Substitutions in a minibinder directed against a betaproteobacterial acyltransferase

A tryptophan near the end of a helix was the most distinctive residue of the site on this acyltransferase from Betaproteobacteria. The helix mixed hydrophobic side chains with arginines, and the site continued over a neighbouring strand and loops. All structures and changes in binding described here were computed from predicted complexes, not measured.

Target sequence: MALWGYTLDAVRARVRARVAAWLGLRVGAGARIHPGARVRSGAGSALGEGAILYRDVQLLATGAGGFTIGARSHIAPGGYLLVAGQRLTIGDDVAIGPGLMLFCESNAVVAQGLFREAYERADVRIGSNAFIGARVTVLPGSVIEDGVVVAAHALVRGRLASGWVYGGVPAKPLHRIDGAPAPSASP

Starting binder sequence: SKMEKEFQAFLKEFANGAPVEIVEDVMMMAFAYYEFDGDDPELAAAYKRLMKLLKEMYANGGKPEDKEEQMEAMEKFFKTKRKIFKARN

Predicted structure:
Amino acid sequence: MALWGYTLDAVRARVRARVAAWLGLRVGAGARIHPGARVRSGAGSALGEGAILYRDVQLLATGAGGFTIGARSHIAPGGYLLVAGQRLTIGDDVAIGPGLMLFCESNAVVAQGLFREAYERADVRIGSNAFIGARVTVLPGSVIEDGVVVAAHALVRGRLASGWVYGGVPAKPLHRIDGAPAPSASP
Amino acid sequence: SKMEKEFQAFLKEFANGAPVEIVEDVMMMAFAYYEFDGDDPELAAAYKRLMKLLKEMYANGGKPEDKEEQMEAMEKFFKTKRKIFKARN
Repeated sequence: MALWGYTLDAVRARVRARVAAWLGLRVGAGARIHPGARVRSGAGSALGEGAILYRDVQLLATGAGGFTIGARSHIAPGGYLLVAGQRLTIGDDVAIGPGLMLFCESNAVVAQGLFREAYERADVRIGSNAFIGARVTVLPGSVIEDGVVVAAHALVRGRLASGWVYGGVPAKPLHRIDGAPAPSASP
Repeated sequence: SKMEKEFQAFLKEFANGAPVEIVEDVMMMAFAYYEFDGDDPELAAAYKRLMKLLKEMYANGGKPEDKEEQMEAMEKFFKTKRKIFKARN
């Protein structure tokens, strides 16, 4: 089938993914990179089967840095993911809301010297079947385990354990996902 | 080589003419890949040539004035970028 036989929207996203694949990014079948999205990949980077980077998502690895985004995961519009020289791992079936700010590298607060020359650098891992709300911020070294929900506007640092909804600044457990809010509501 | 064949097919199909929206997308893609390594003189030269021809193609309703020249400019730019990527990995 000729490339232009698809709808214009489908062609735009698929063309970008195919070019990225030819340039060296591992790209699974059906993955899409929407207009305005900017991807800089490094060693070992991959977009899984059916993964989607929506409009204007910036996913930026440099030097030895790299990322993997698992199958059927998506990053909604406007995300800024600074991987820099680190590793970002996002598992399968992850739903990431718009405006994500994710940093594997950030300037650090230091008692001596210049802030613009001080850095915190650490990998970030997001497990499978996580739901990340709109405008969440994820700091270097964060680990979001499988099956975590992060409420909109939360600031994530440290480890977020499976089975919980987290929210707030900094993000703290709010309630269990399993449908039982407080113990008094148990059947 | 399957990936190379798919890329060559894309280049040929694009050079035969594309909707102006696709020409715009290719311009945006070229800029994004150029800005990451814009200090490489070979890439910068290939970028300048490609953008000139893409702008002409856009102004001509998505049809290049010279199909072979358009295809060659596309190929030169993306192969140069691929070389830079491979050198890092």

Helices 1, 2 and 4 of the starting binder faced the site, with M3, F7, F78 and R82 around the tryptophan, target W22. Each variant was compared with its parent, the best design up to that point.

M28D/F85V was predicted to improve binding greatly and became the parent. In binder helix 2, M28 had lacked a steady partner, whereas D28 formed a salt bridge with target R16. In helix 4, V85 only grazed target L23 and G24, where the phenylalanine had rested. The new charge pair was a plausible source of the gain, although neither substitution was tested alone.

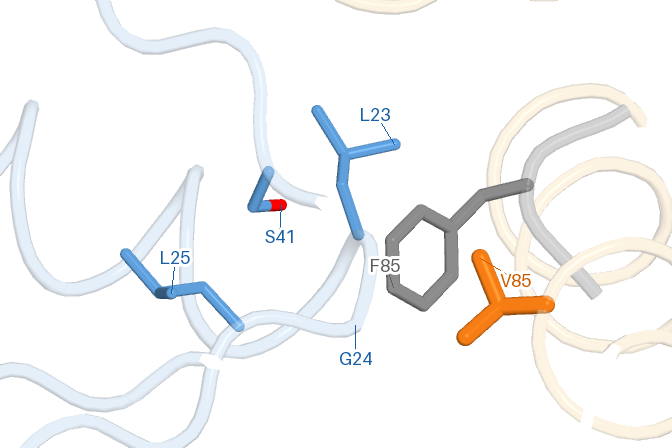
F85V beside target L23, G24 and L25, with the old side chain gray, the new one orange and target residues blue. Dashes in these pictures mark polar contacts in a single prediction; the text follows the consensus of the predictions, so the two can differ.

E6F/E13M/D25W ranked far lower. Binder F6, in helix 1, lay against target V15 and R18 but lost the salt bridge to R18, while position 13 had no steady contact in either form. In helix 2, W25 traded salt bridges to target R12 and R16 for contact with V15, and the binder shifted. Aromatic rings seemed poor replacements for acids facing arginines.

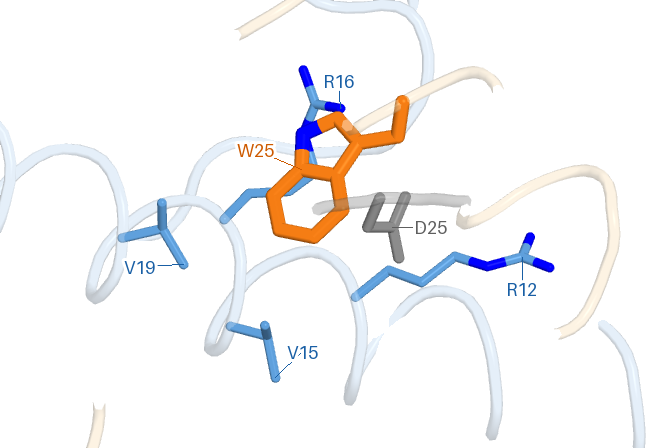
D25W with target R12, V15, R16 and V19.

Predicted binding was also much weaker for F10L/E21K/F77Y. In the parent, binder F10 had touched target V15 and W22, E21 had met L8 and R12, and F77 in helix 4 had rested on L23. The variant could not be placed reliably, so repulsion between the new lysine and target R12 remained a conjecture.

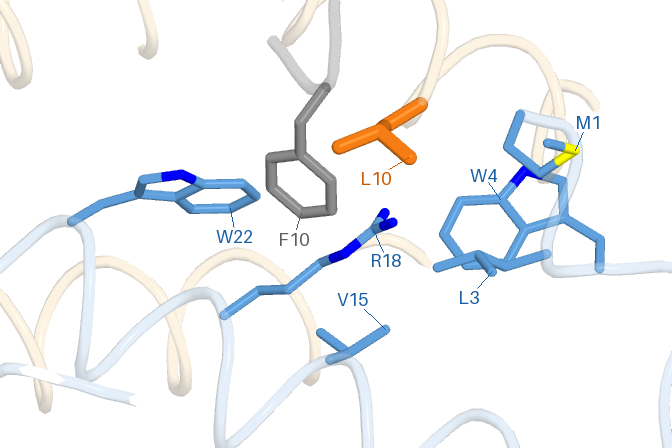
F10L laid onto the parent's pose, near target V15, R18 and W22.

F10L/Y33F/E35W came out behind in the prediction. The smaller binder L10 lost target W22 and only brushed V15 and V19. In helix 2, F33 kept the tyrosine's contacts with target A20 and L23 and added V19, but W35 gave up the salt bridge to R38. The binder shifted, making new contacts elsewhere while losing the bridge from its D25 to target R12.

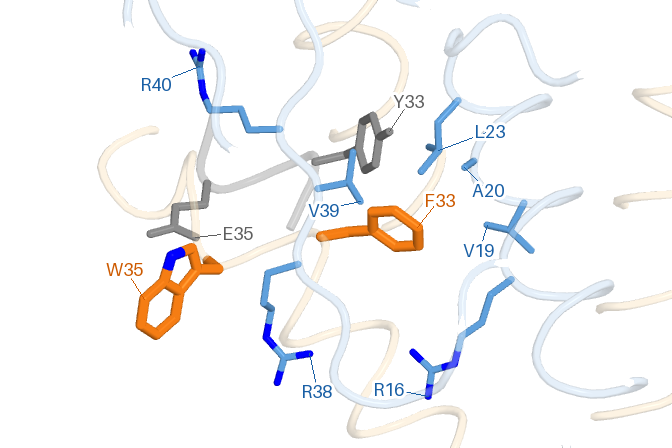
Y33F and E35W with target V19, A20, L23 and R38.

Replacing two acids with amides in E6Q/E21Q reduced predicted binding. Binder Q21 still lay against target L8 and R12, but Q6 lost the salt bridge to R18, and the bridge from binder E35 to target R38 also disappeared. Because glutamine is close to glutamate in size, the result pointed to charge.

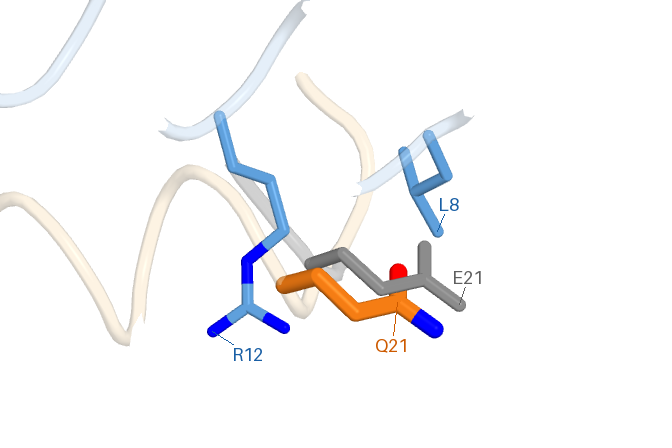
E21Q beside target L8 and R12.

A18V/A32I/R82M ranked higher and was carried forward. Binder position 18, in a loop, made no steady contact before or after. In helix 2, I32 settled against target R38, which alanine had scarcely reached. M82 gave up the arginine's hydrogen bond to the backbone of target W22 and joined binder V85 against G24. Added nonpolar contact may have outweighed the lost bond.

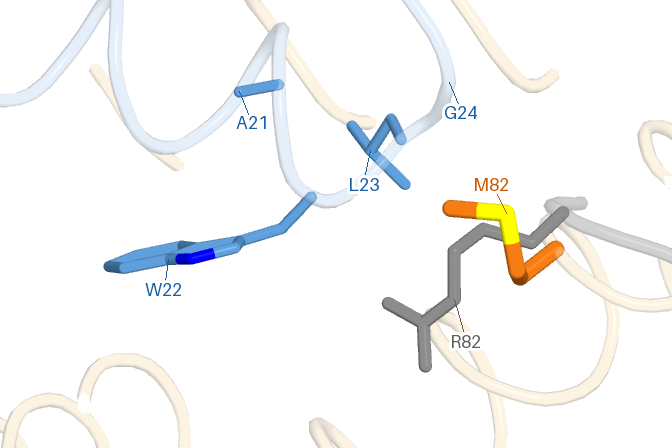
R82M with target W22, L23 and G24.

F36E/M82R was predicted to impair binding severely. In binder helix 2, E36 lay along target R40, which the phenylalanine had only brushed, and R82 regained its hydrogen bond to target W22. Elsewhere, binder E6 lost its bridge to target R18 and V85 left G24. These mixed changes did not clearly explain so large a fall.

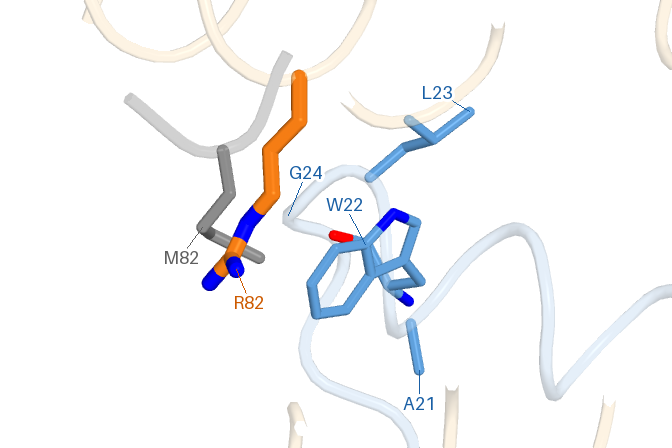
M82R with target W22, L23 and G24.

M3F/I22E/E35D/F78I fell far behind in the prediction. No dependable pose emerged to show new contacts. In the parent, binder M3 had touched target W22, I22 had met R12 and V15, E35 had bridged R38 and R40, and F78 had covered V19, W22 and L23. A charge beside target V15 or the loss of the broad ring at binder position 78 could each have been costly.

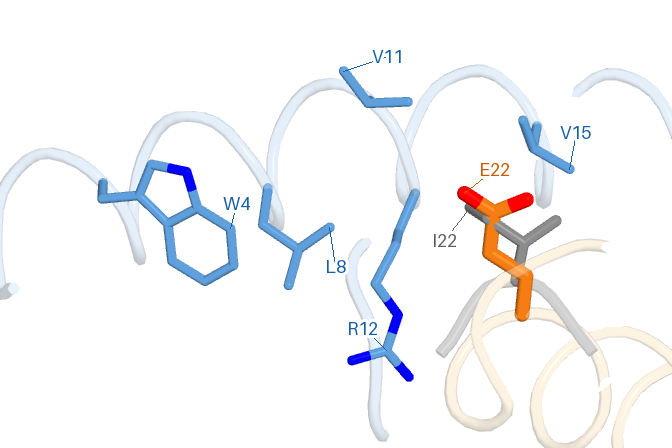
I22E among target L8, V11, R12 and V15.

With F10V/D25E, predicted binding was sharply reduced. The variant's position on the target was uncertain. Valine removed the binder ring that had touched target V15 and W22, while glutamate lengthened the acid that had bridged R12 and R16. Either change might have spoiled the fit, even with charge conserved.

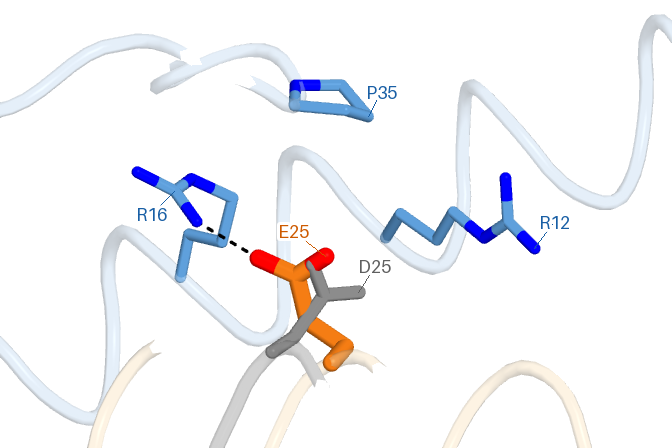
D25E with target R12, R16 and P35.

V18Y/P19V/E35W ranked well below the parent and yielded no reliable complex. In the binder loop, V18 had lacked steady contacts, but P19 had rested on target W4 and L8. Losing the rigid proline may have mattered, as may removing the acid at binder position 35, opposite target R38 and R40.

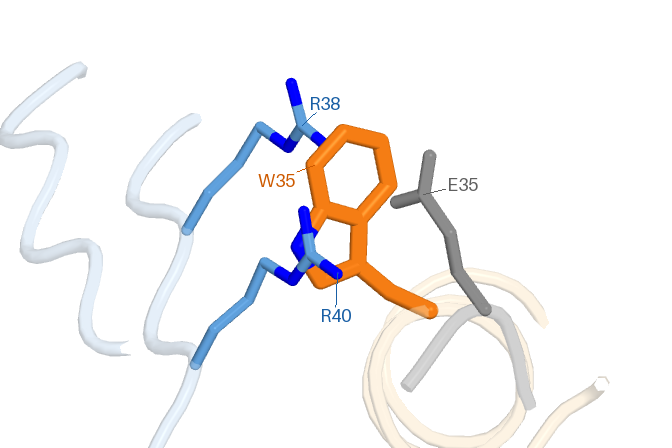
E35W laid onto the parent's pose, beside target R38 and R40.

For M3S/M29E/D37N, predicted binding was much weaker. Binder S3 hardly reached target W22, and position 37 had no steady partner in either form. In helix 2, E29 gained a salt bridge to target R16 and kept V19, but lost the methionine's contact with A20. Another charge pair apparently could not repay the loss of hydrophobic surface.

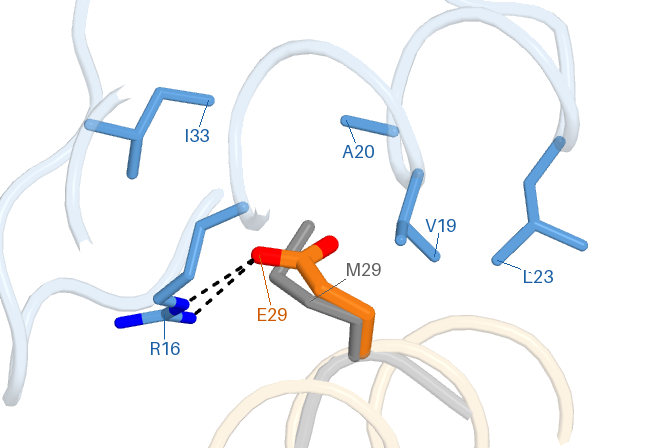
M29E with target R16, V19, A20 and L23.

M3K/P19A/M29L ranked lower. Binder K3 made only glancing contact with target W22, A19 lost the proline's contacts with W4 and L8, and L29 retained R16 and V19 but not A20. Binder M82 now reached target W22, yet thinner packing at all three substituted positions probably counted for more.

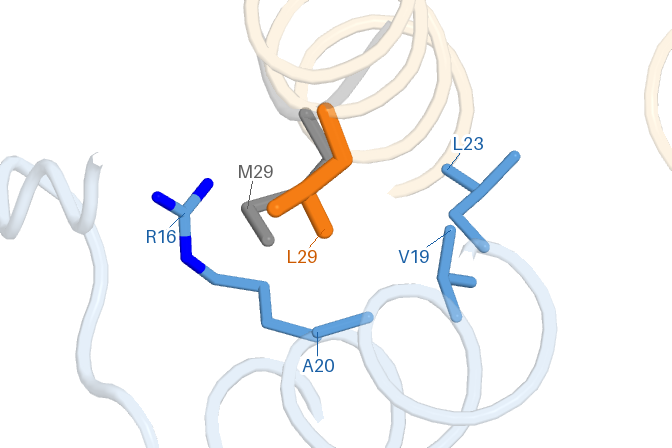
M29L with target R16, V19, A20 and L23.

The prediction put M3R/Y33G/E35D/M82Y far behind. Binder R3 lost target W22, G33 lost A20 and L23, and the shorter D35 bridged neither R38 nor R40. Binder Y82 left target G24 and only skimmed W22. The pose also moved and binder E6 lost its salt bridge, so no single cause could be assigned.

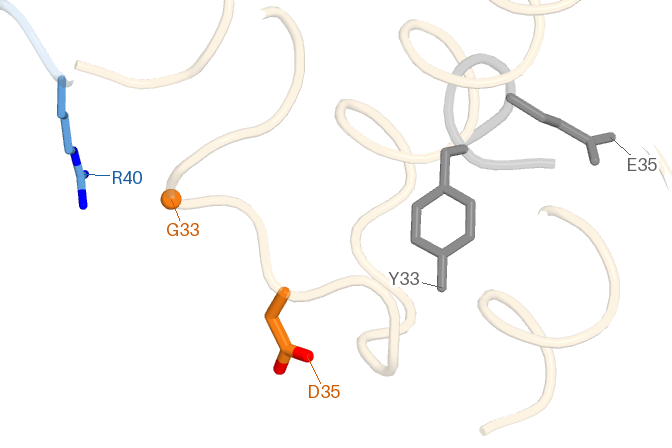
Y33G and E35D near target R40, with the parent laid onto the variant's pose.

E6Y/V85R was predicted to impair binding greatly. Binder R85 touched target G24 as valine had, whereas Y6 lost the salt bridge to R18 and only grazed W22. The missing acid was the likelier cause, consistent with the earlier variants at position 6.

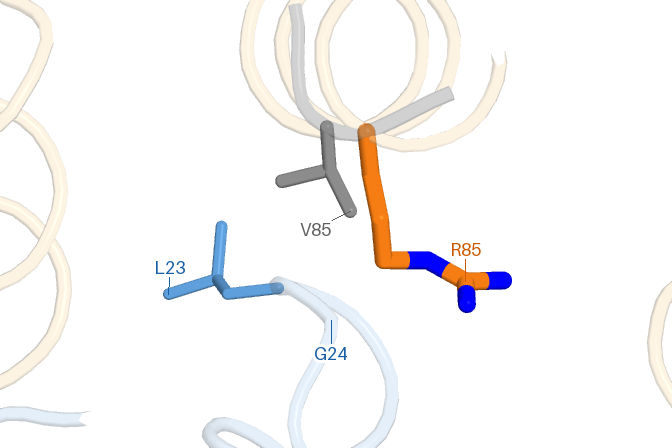
V85R beside target L23 and G24.

F31E/Y33A/F36E/M82R came out ahead in the prediction and was retained. In binder helix 2, E31 lost a faint contact with target R38, and A33 gave up most of the tyrosine's packing. Binder E36 now lay along target R40 and hydrogen-bonded to the backbone of S41 and G42. In helix 4, R82 bonded to the backbone of target W22, and R88 newly engaged G42 and A43. Since F36E/M82R alone had fared badly in the same parent, F31E, Y33A or both made the difference, perhaps because removing bulky rings let the binder settle against the target loop.

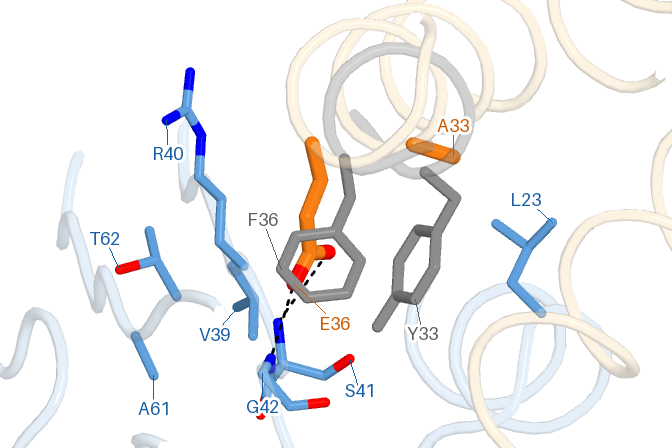
F36E and Y33A with target L23, R40, S41 and G42.

This variant was the best overall, ranking far above the start with a confidently predicted interface. It carried M28D/F31E/A32I/Y33A/F36E in helix 2, A18V in the preceding loop and F85V in helix 4, with position 82 restored to arginine.

Final binder sequence: SKMEKEFQAFLKEFANGVPVEIVEDVMDMAEIAYEEDGDDPELAAAYKRLMKLLKEMYANGGKPEDKEEQMEAMEKFFKTKRKIVKARN

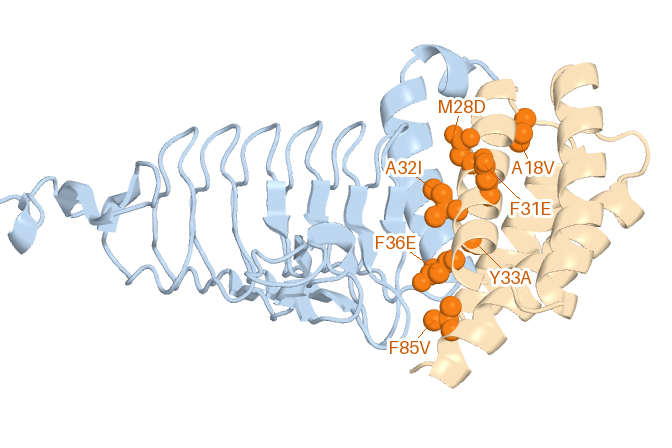
The final complex, with the target pale blue, the binder pale orange and side chains that differ from the start as orange spheres.

Although substitutions were always made in groups, the predictions broadly favored binder acids facing target arginines: E6 for R18, D25 for R12 and R16, D28 for R16, and E35 for R38. They also favored hydrophobic cover for the target helix from V15 to L23, supplied by binder methionines at 3 and 29, isoleucine at 22 and phenylalanines at 7, 10, 77 and 78, with proline kept at 19. Binder I32 suited the target strand, while the backbone hydrogen bonding of E36 and R82 was favored only alongside E31 and A33. The changes to avoid, by these predictions, were replacing the paired acids, even with acids of another length, shrinking F10, and putting polar or charged side chains at binder positions 3, 22 and 29.